# Edits at the interface of a nanobody and a copper-binding protein

The target is a copper-binding protein.

Target sequence: MNLKIATALVLSLSTAGIARAEITVSEAYARAAMPSAPTGAIYMVLHNDGPEDDRLLAAESEIAAKTMLHGSSESAGGVMKMTGHAQGVVIPAGGSHAFAQGGDHVMLMGLTRSLEQGATVSLVLTFEQAGEMRLEVPVDLER

Starting nanobody, numbered sequentially along the chain: EVQLVESGGGVVQPGGSLRLSCVASRIDNSPSPMAWYRQTPGNQRDWLATITSFGDTNYADSVKGRFTVSRDNAKNTVYLQMNSLRPEDTALYYCRDFKYNYWGQGTLVTVSS

All structures here are computer-generated, and the effects on binding are predicted from those modelled interfaces rather than measured.

## Contacts from CDR2 and CDR3

The first mutant carries the binder edit F54Y. With the starting design as the baseline, it sharply lowers predicted affinity. In CDR2, F54 rests against target E60, S61 and E62, and its backbone hydrogen-bonds to E60. Tyrosine adds only a hydroxyl, which may be hard to accommodate here, but the mutant has no reliable bound structure to confirm this.

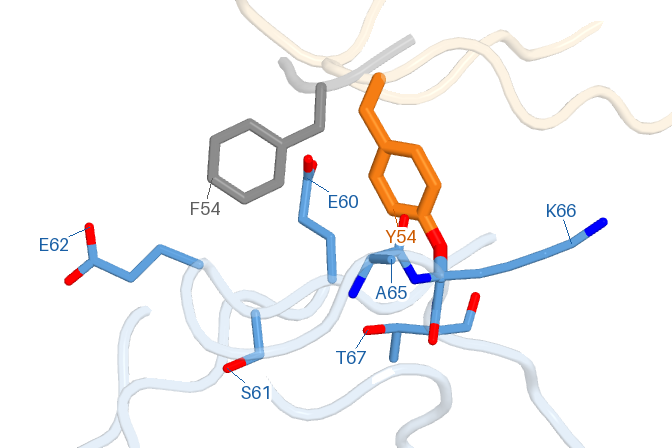
F54Y beside target E60, S61 and E62, with the old side chain in gray, the new one in orange and target residues in blue. Throughout, dashed lines are the polar contacts of just the one model drawn; the text counts only contacts that most of the models share.

The R96D mutant probably binds far worse than the template, meaning the best design so far. In CDR3, R96 hydrogen-bonds to the backbone of target E128. The mutant cannot be placed with confidence, but aspartate is much shorter, lacks arginine's hydrogen-bond donors and would bring negative charge toward a glutamate.

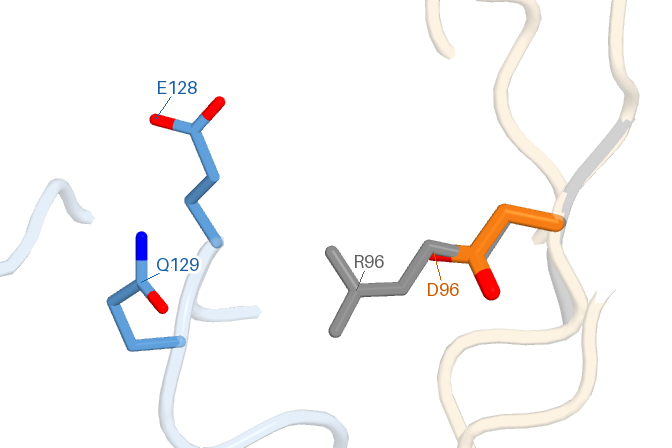
R96D laid onto the template's pose, near target E128 and Q129.

In models of the complex, the F98I mutant binds less favorably than the template. Binder F98 lies against target L57, T126 and G131 and shares a backbone-to-backbone hydrogen bond with E132. Isoleucine is also hydrophobic, yet yields no dependable binding geometry, suggesting that this patch needs the shape of a flat ring as well.

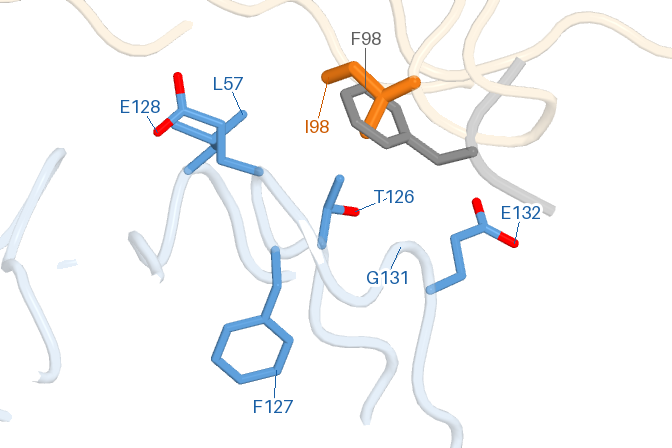
F98I among target L57, T126, G131 and E132.

## CDR3 around target E132

Here K99R raises predicted binding by a large margin, and the mutant becomes the template. Binder K99 touches target E132 and sits close to the like-charged target R134. Arginine keeps both features and adds a salt bridge to E132. Its longer reach and broad guanidinium group probably let it pair with the carboxylate where lysine does not.

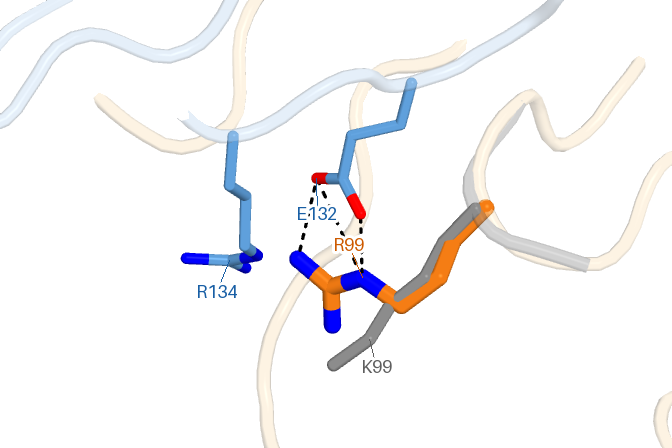
K99R beside target E132 and R134.

With this new template as the baseline, F98Y greatly lowers predicted affinity. The contacts of F98 with target L57, T126 and G131 give way to an uncertain arrangement. One plausible reason is that the ring fits closely, leaving the added hydroxyl without room or a hydrogen-bond partner.

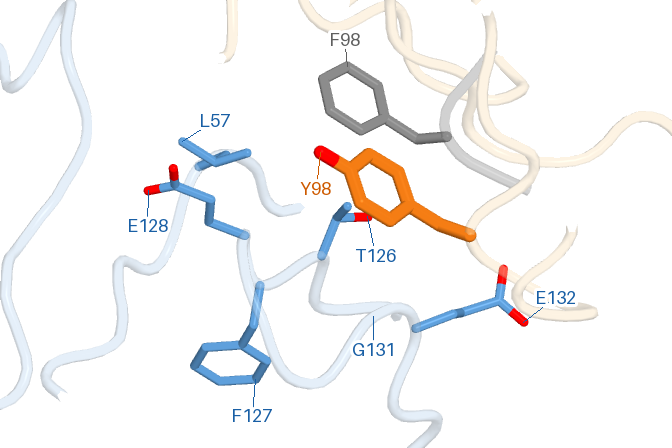
F98Y among target L57, T126, F127 and G131.

The mutant combining T50R and R99W probably binds far worse than the template. T50, in CDR2, only grazes target L57 and A58, whereas R99 supplies the salt bridge to target E132. Tryptophan cannot form that bridge, and arginine may be too large and polar beside the target's leucine. No trustworthy complex emerges, and the two effects cannot be separated.

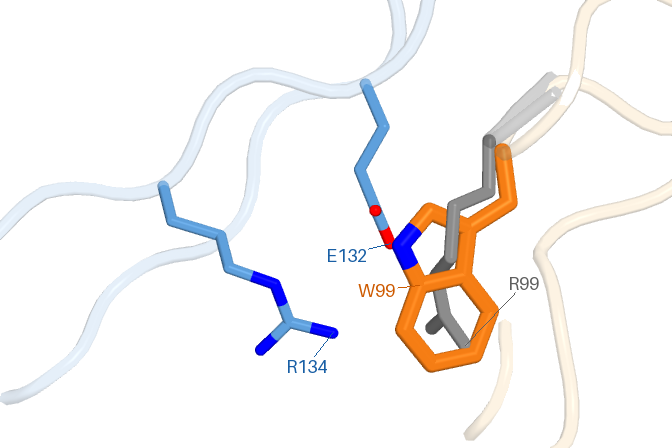
R99W laid onto the template's pose, beside target E132 and R134.

## The target surface from E60 to T67

In the modelled complex, the mutant with P31L and D56T binds much less favorably than the template. P31, in CDR1, makes no lasting contact with the target. D56, in CDR2, leans on target K66 and hydrogen-bonds to the backbone of T67. The mutant's placement is unresolved; threonine could disturb that bond, while replacing proline could loosen CDR1.

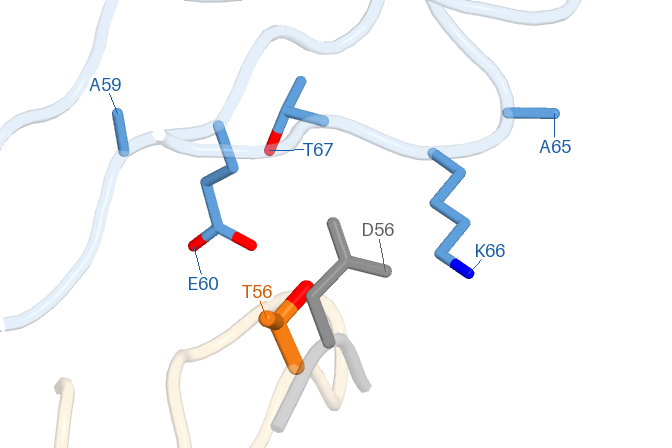
D56T near target E60, K66 and T67.

Here S53G and F54H together lower predicted binding. Both binder positions keep their backbone hydrogen bonds to target E60, but H54 lacks the contacts that phenylalanine makes with target S61 and E62. Elsewhere, binder D56 gains contact with target T67, while binder Y59 and D61 lose their hydrogen bonds to target Q87. Reduced packing and a shift across the interface may explain the decline, though neither edit is tested alone.

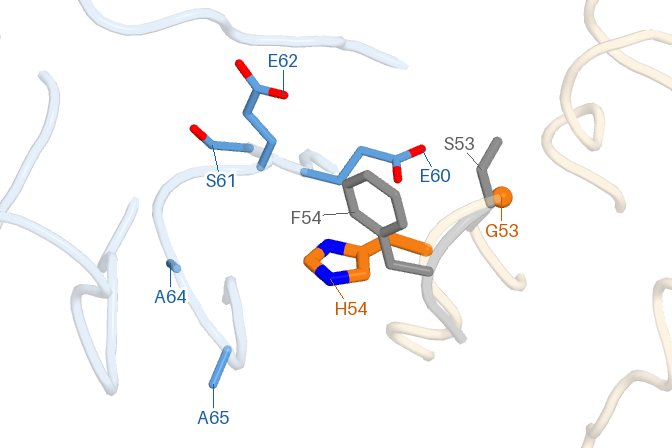
S53G and F54H beside target E60, S61 and E62.

Relative to the template, S53K lowers predicted affinity steeply. Binder S53 holds target E60 through a backbone hydrogen bond, which lysine could in principle retain while adding an attractive charge. The mutant nevertheless has no well-defined bound position, and the contacts do not explain why.

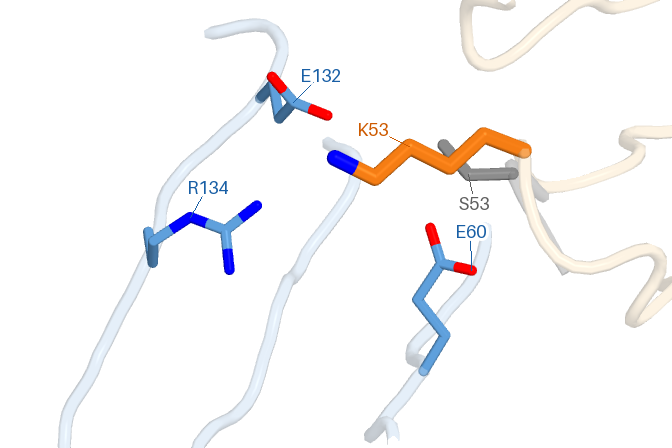
S53K with target E60, E132 and R134.

The mutant with D56T alone probably binds far worse than the template. The contacts of D56 with target K66 and T67 are replaced by no convincing arrangement, so this edit is damaging even without P31L. Threonine branches close to the backbone and may not carry its polar group far enough to reach T67.

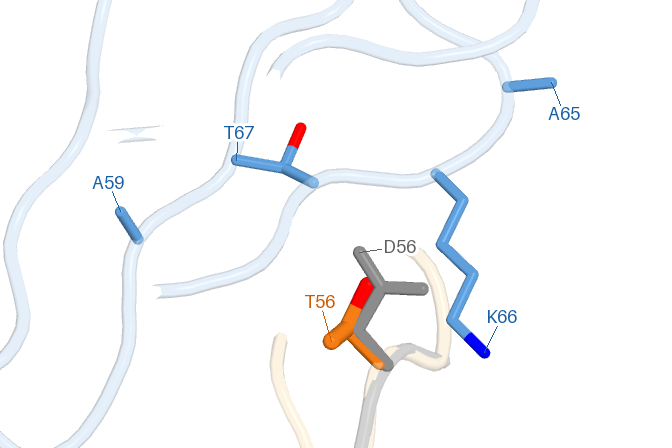
D56T laid onto the template's pose, near target A65, K66 and T67.

When modelled with the target, the mutant carrying T52R and F54W binds far less favorably than the template. Binder T52 both touches and hydrogen-bonds to target E60, and binder F54 covers the same glutamate. Both replacements are bulkier and may crowd this site. Without a reliable structure or either single mutant, the loss cannot be assigned to one edit.

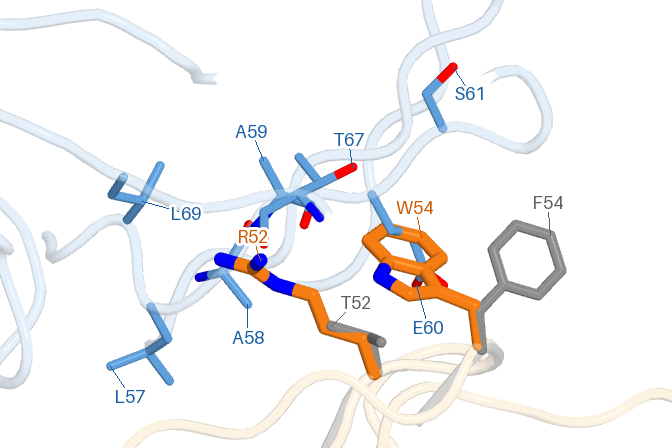
T52R and F54W laid onto the template's pose, near target A59, E60, S61 and T67.

## Around target L57, G131 and E132

Here N58H and R99Y together lower predicted binding severely. In CDR2, N58 hydrogen-bonds to the backbone of target L57, and histidine may not reproduce the geometry of its amide. Tyrosine at binder position 99 cannot form a salt bridge with target E132. Either change could contribute, and how the mutant sits on the target remains unclear.

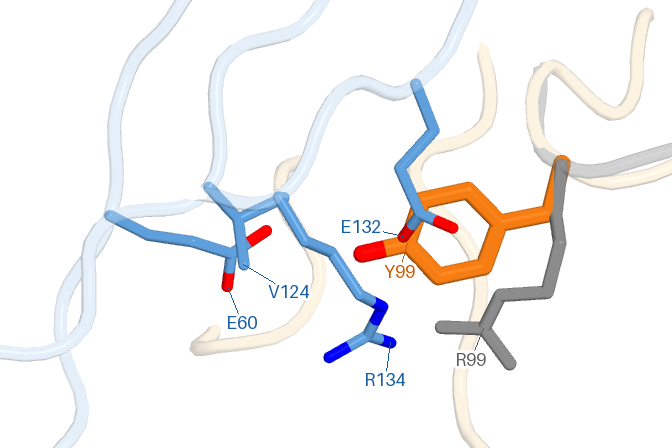
R99Y laid onto the template's pose, near target V124, E132 and R134.

Taking the template as the baseline, R99Q greatly reduces predicted affinity. Glutamine is polar but neutral, so it removes both the salt bridge to target E132 and any repulsion from target R134. No secure binding mode is found, which suggests that the bridge is worth more than relief from the neighboring positive charge.

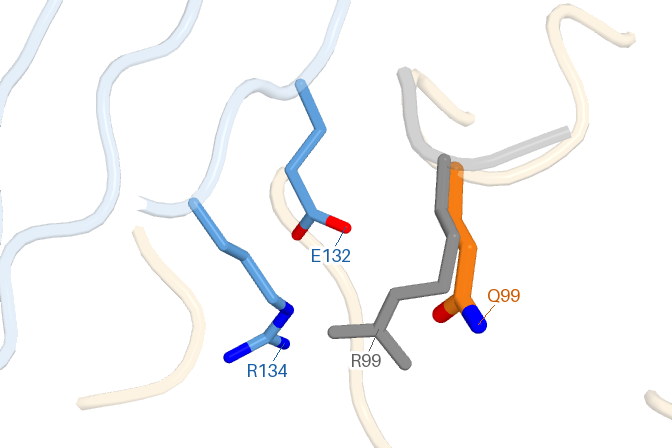
R99Q beside target E132 and R134.

The N101E mutant probably binds much worse than the template. N101, in CDR3, has no consistent target contact, and glutamate merely brushes target A130 and G131. Two backbone hydrogen bonds disappear elsewhere, from binder F98 to target E132 and from binder Y59 to target Q87. An added negative charge near this acidic stretch may push the binder out of position.

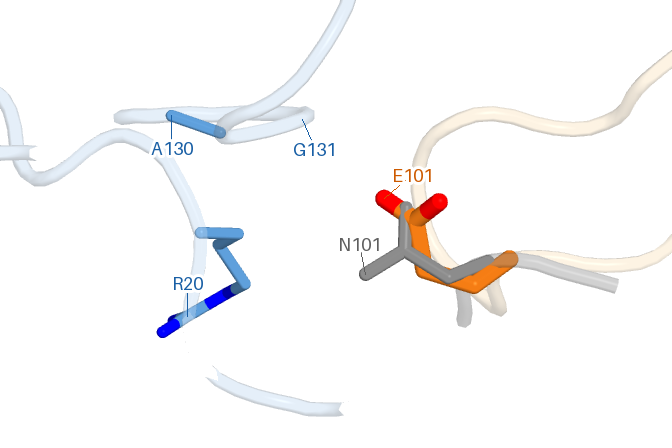
N101E near target R20, A130 and G131.

## CDR2 and CDR3 across the target's strands and loops

In the computed complex, the mutant with D56T and R96K binds less favorably than the template. Binder K96 preserves the hydrogen bond to the backbone of target E128. Binder T56 loses the contacts with target K66 and T67 and only skims E60. The decline is smaller than with D56T alone, so R96K may soften it, although the contacts do not show how.

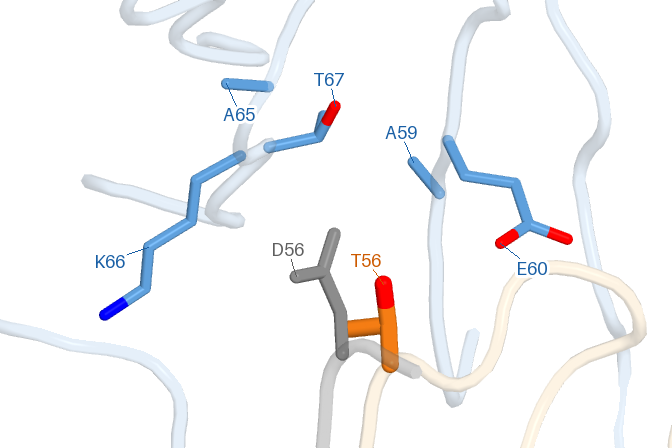
D56T with target A59, E60, K66 and T67.

Here D56N raises predicted binding, and it joins K99R in the template. Asparagine keeps the hydrogen bond to the backbone of target T67, rests against T67 instead of K66 and adds a hydrogen bond to target E60. It has nearly the shape of aspartate but is neutral and can donate hydrogen bonds, which plausibly suits this acidic neighborhood. Binder N58 also gains a hydrogen bond to the backbone of target H85, while binder F54 loses contact with target S61 and binder Y59 loses its bond to target Q87.

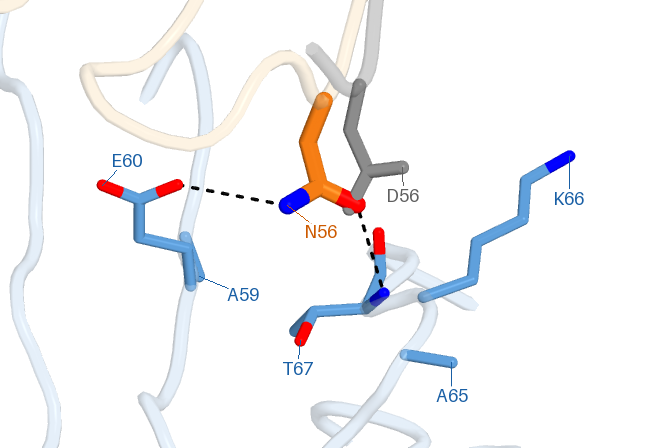
D56N near target E60, K66 and T67.

Against this updated template, F54L and Y59S together raise predicted affinity, and both are carried forward. Binder L54 retains the backbone hydrogen bond to target E60 and the packing against E60 and E62. Binder position 59, also in CDR2, exchanges a glancing contact with target A86 for one with Q87. An aromatic ring thus appears dispensable at position 54, but the nearly unchanged contacts do not explain the gain, and neither edit can be credited alone.

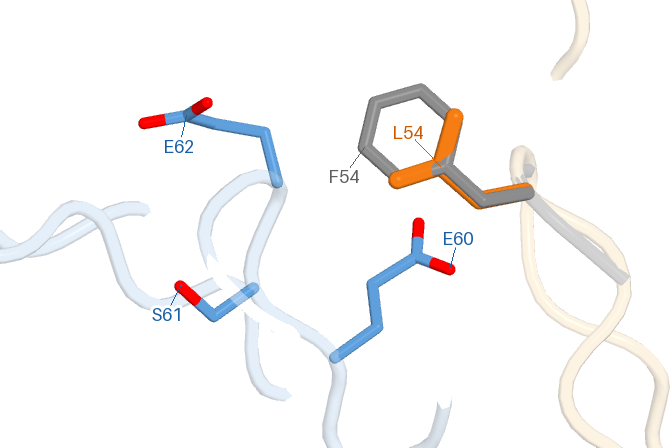
F54L beside target E60, S61 and E62.

The mutant with L54I and F98W probably binds far worse than the template. Binder L54 covers target E60 and E62, while binder F98 now nestles among target L57, T126, F127, E128 and G131. Tryptophan may overfill that site, and isoleucine's branching may disturb CDR2. The mutant gives no reliable structure, and the share of each edit is unknown.

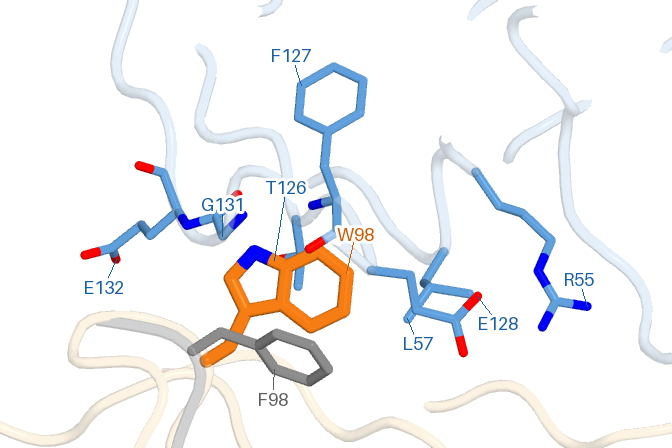
F98W laid onto the template's pose, among target L57, T126, F127, E128 and G131.

## The interface as a whole

The best design carries F54L, D56N, Y59S and K99R. It is predicted to bind far better than the starting nanobody, and its interface is modelled with confidence.

Final sequence: EVQLVESGGGVVQPGGSLRLSCVASRIDNSPSPMAWYRQTPGNQRDWLATITSLGNTNSADSVKGRFTVSRDNAKNTVYLQMNSLRPEDTALYYCRDFRYNYWGQGTLVTVSS

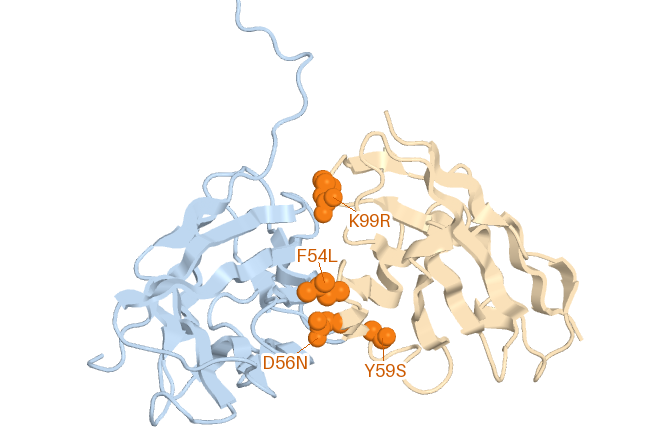
The final complex, with the target in pale blue, the binder in pale orange and the side chains that differ from the start as orange spheres.

In CDR3, the predictions favor phenylalanine at position 98, seated on target L57 and T126, and arginine at 99, paired with target E132. Position 96 appears to need a long hydrogen-bond donor that reaches the backbone of target E128.

In CDR2, they favor keeping T52 and S53 around target E60, with a nonpolar side chain at 54; the best combination tried pairs leucine there with serine at 59. Asparagine suits binder positions 56 and 58, which hydrogen-bond to the target backbone at T67 and L57. The additional bond from N56 to target E60 is absent from the final model and is therefore less certain. Unedited binder residues complete the surface: P33 meets target T126 and E132, Y37 bonds to target E128, W47 covers target L57, A86 and Q87, and D61 bonds to target Q87.

On the binder, the predictions disfavor tyrosine at 54 or 98, isoleucine at 98, threonine at 56, a neutral residue at 99 and acidic residues at 96 or 101. Mutants that add tryptophan also fare poorly, though always alongside another edit. Despite the target's many glutamates, positive charge is no general remedy, as S53K shows. Overall, the models favor conservative edits that preserve the backbone hydrogen bonds and match a side chain to a specific partner on the target.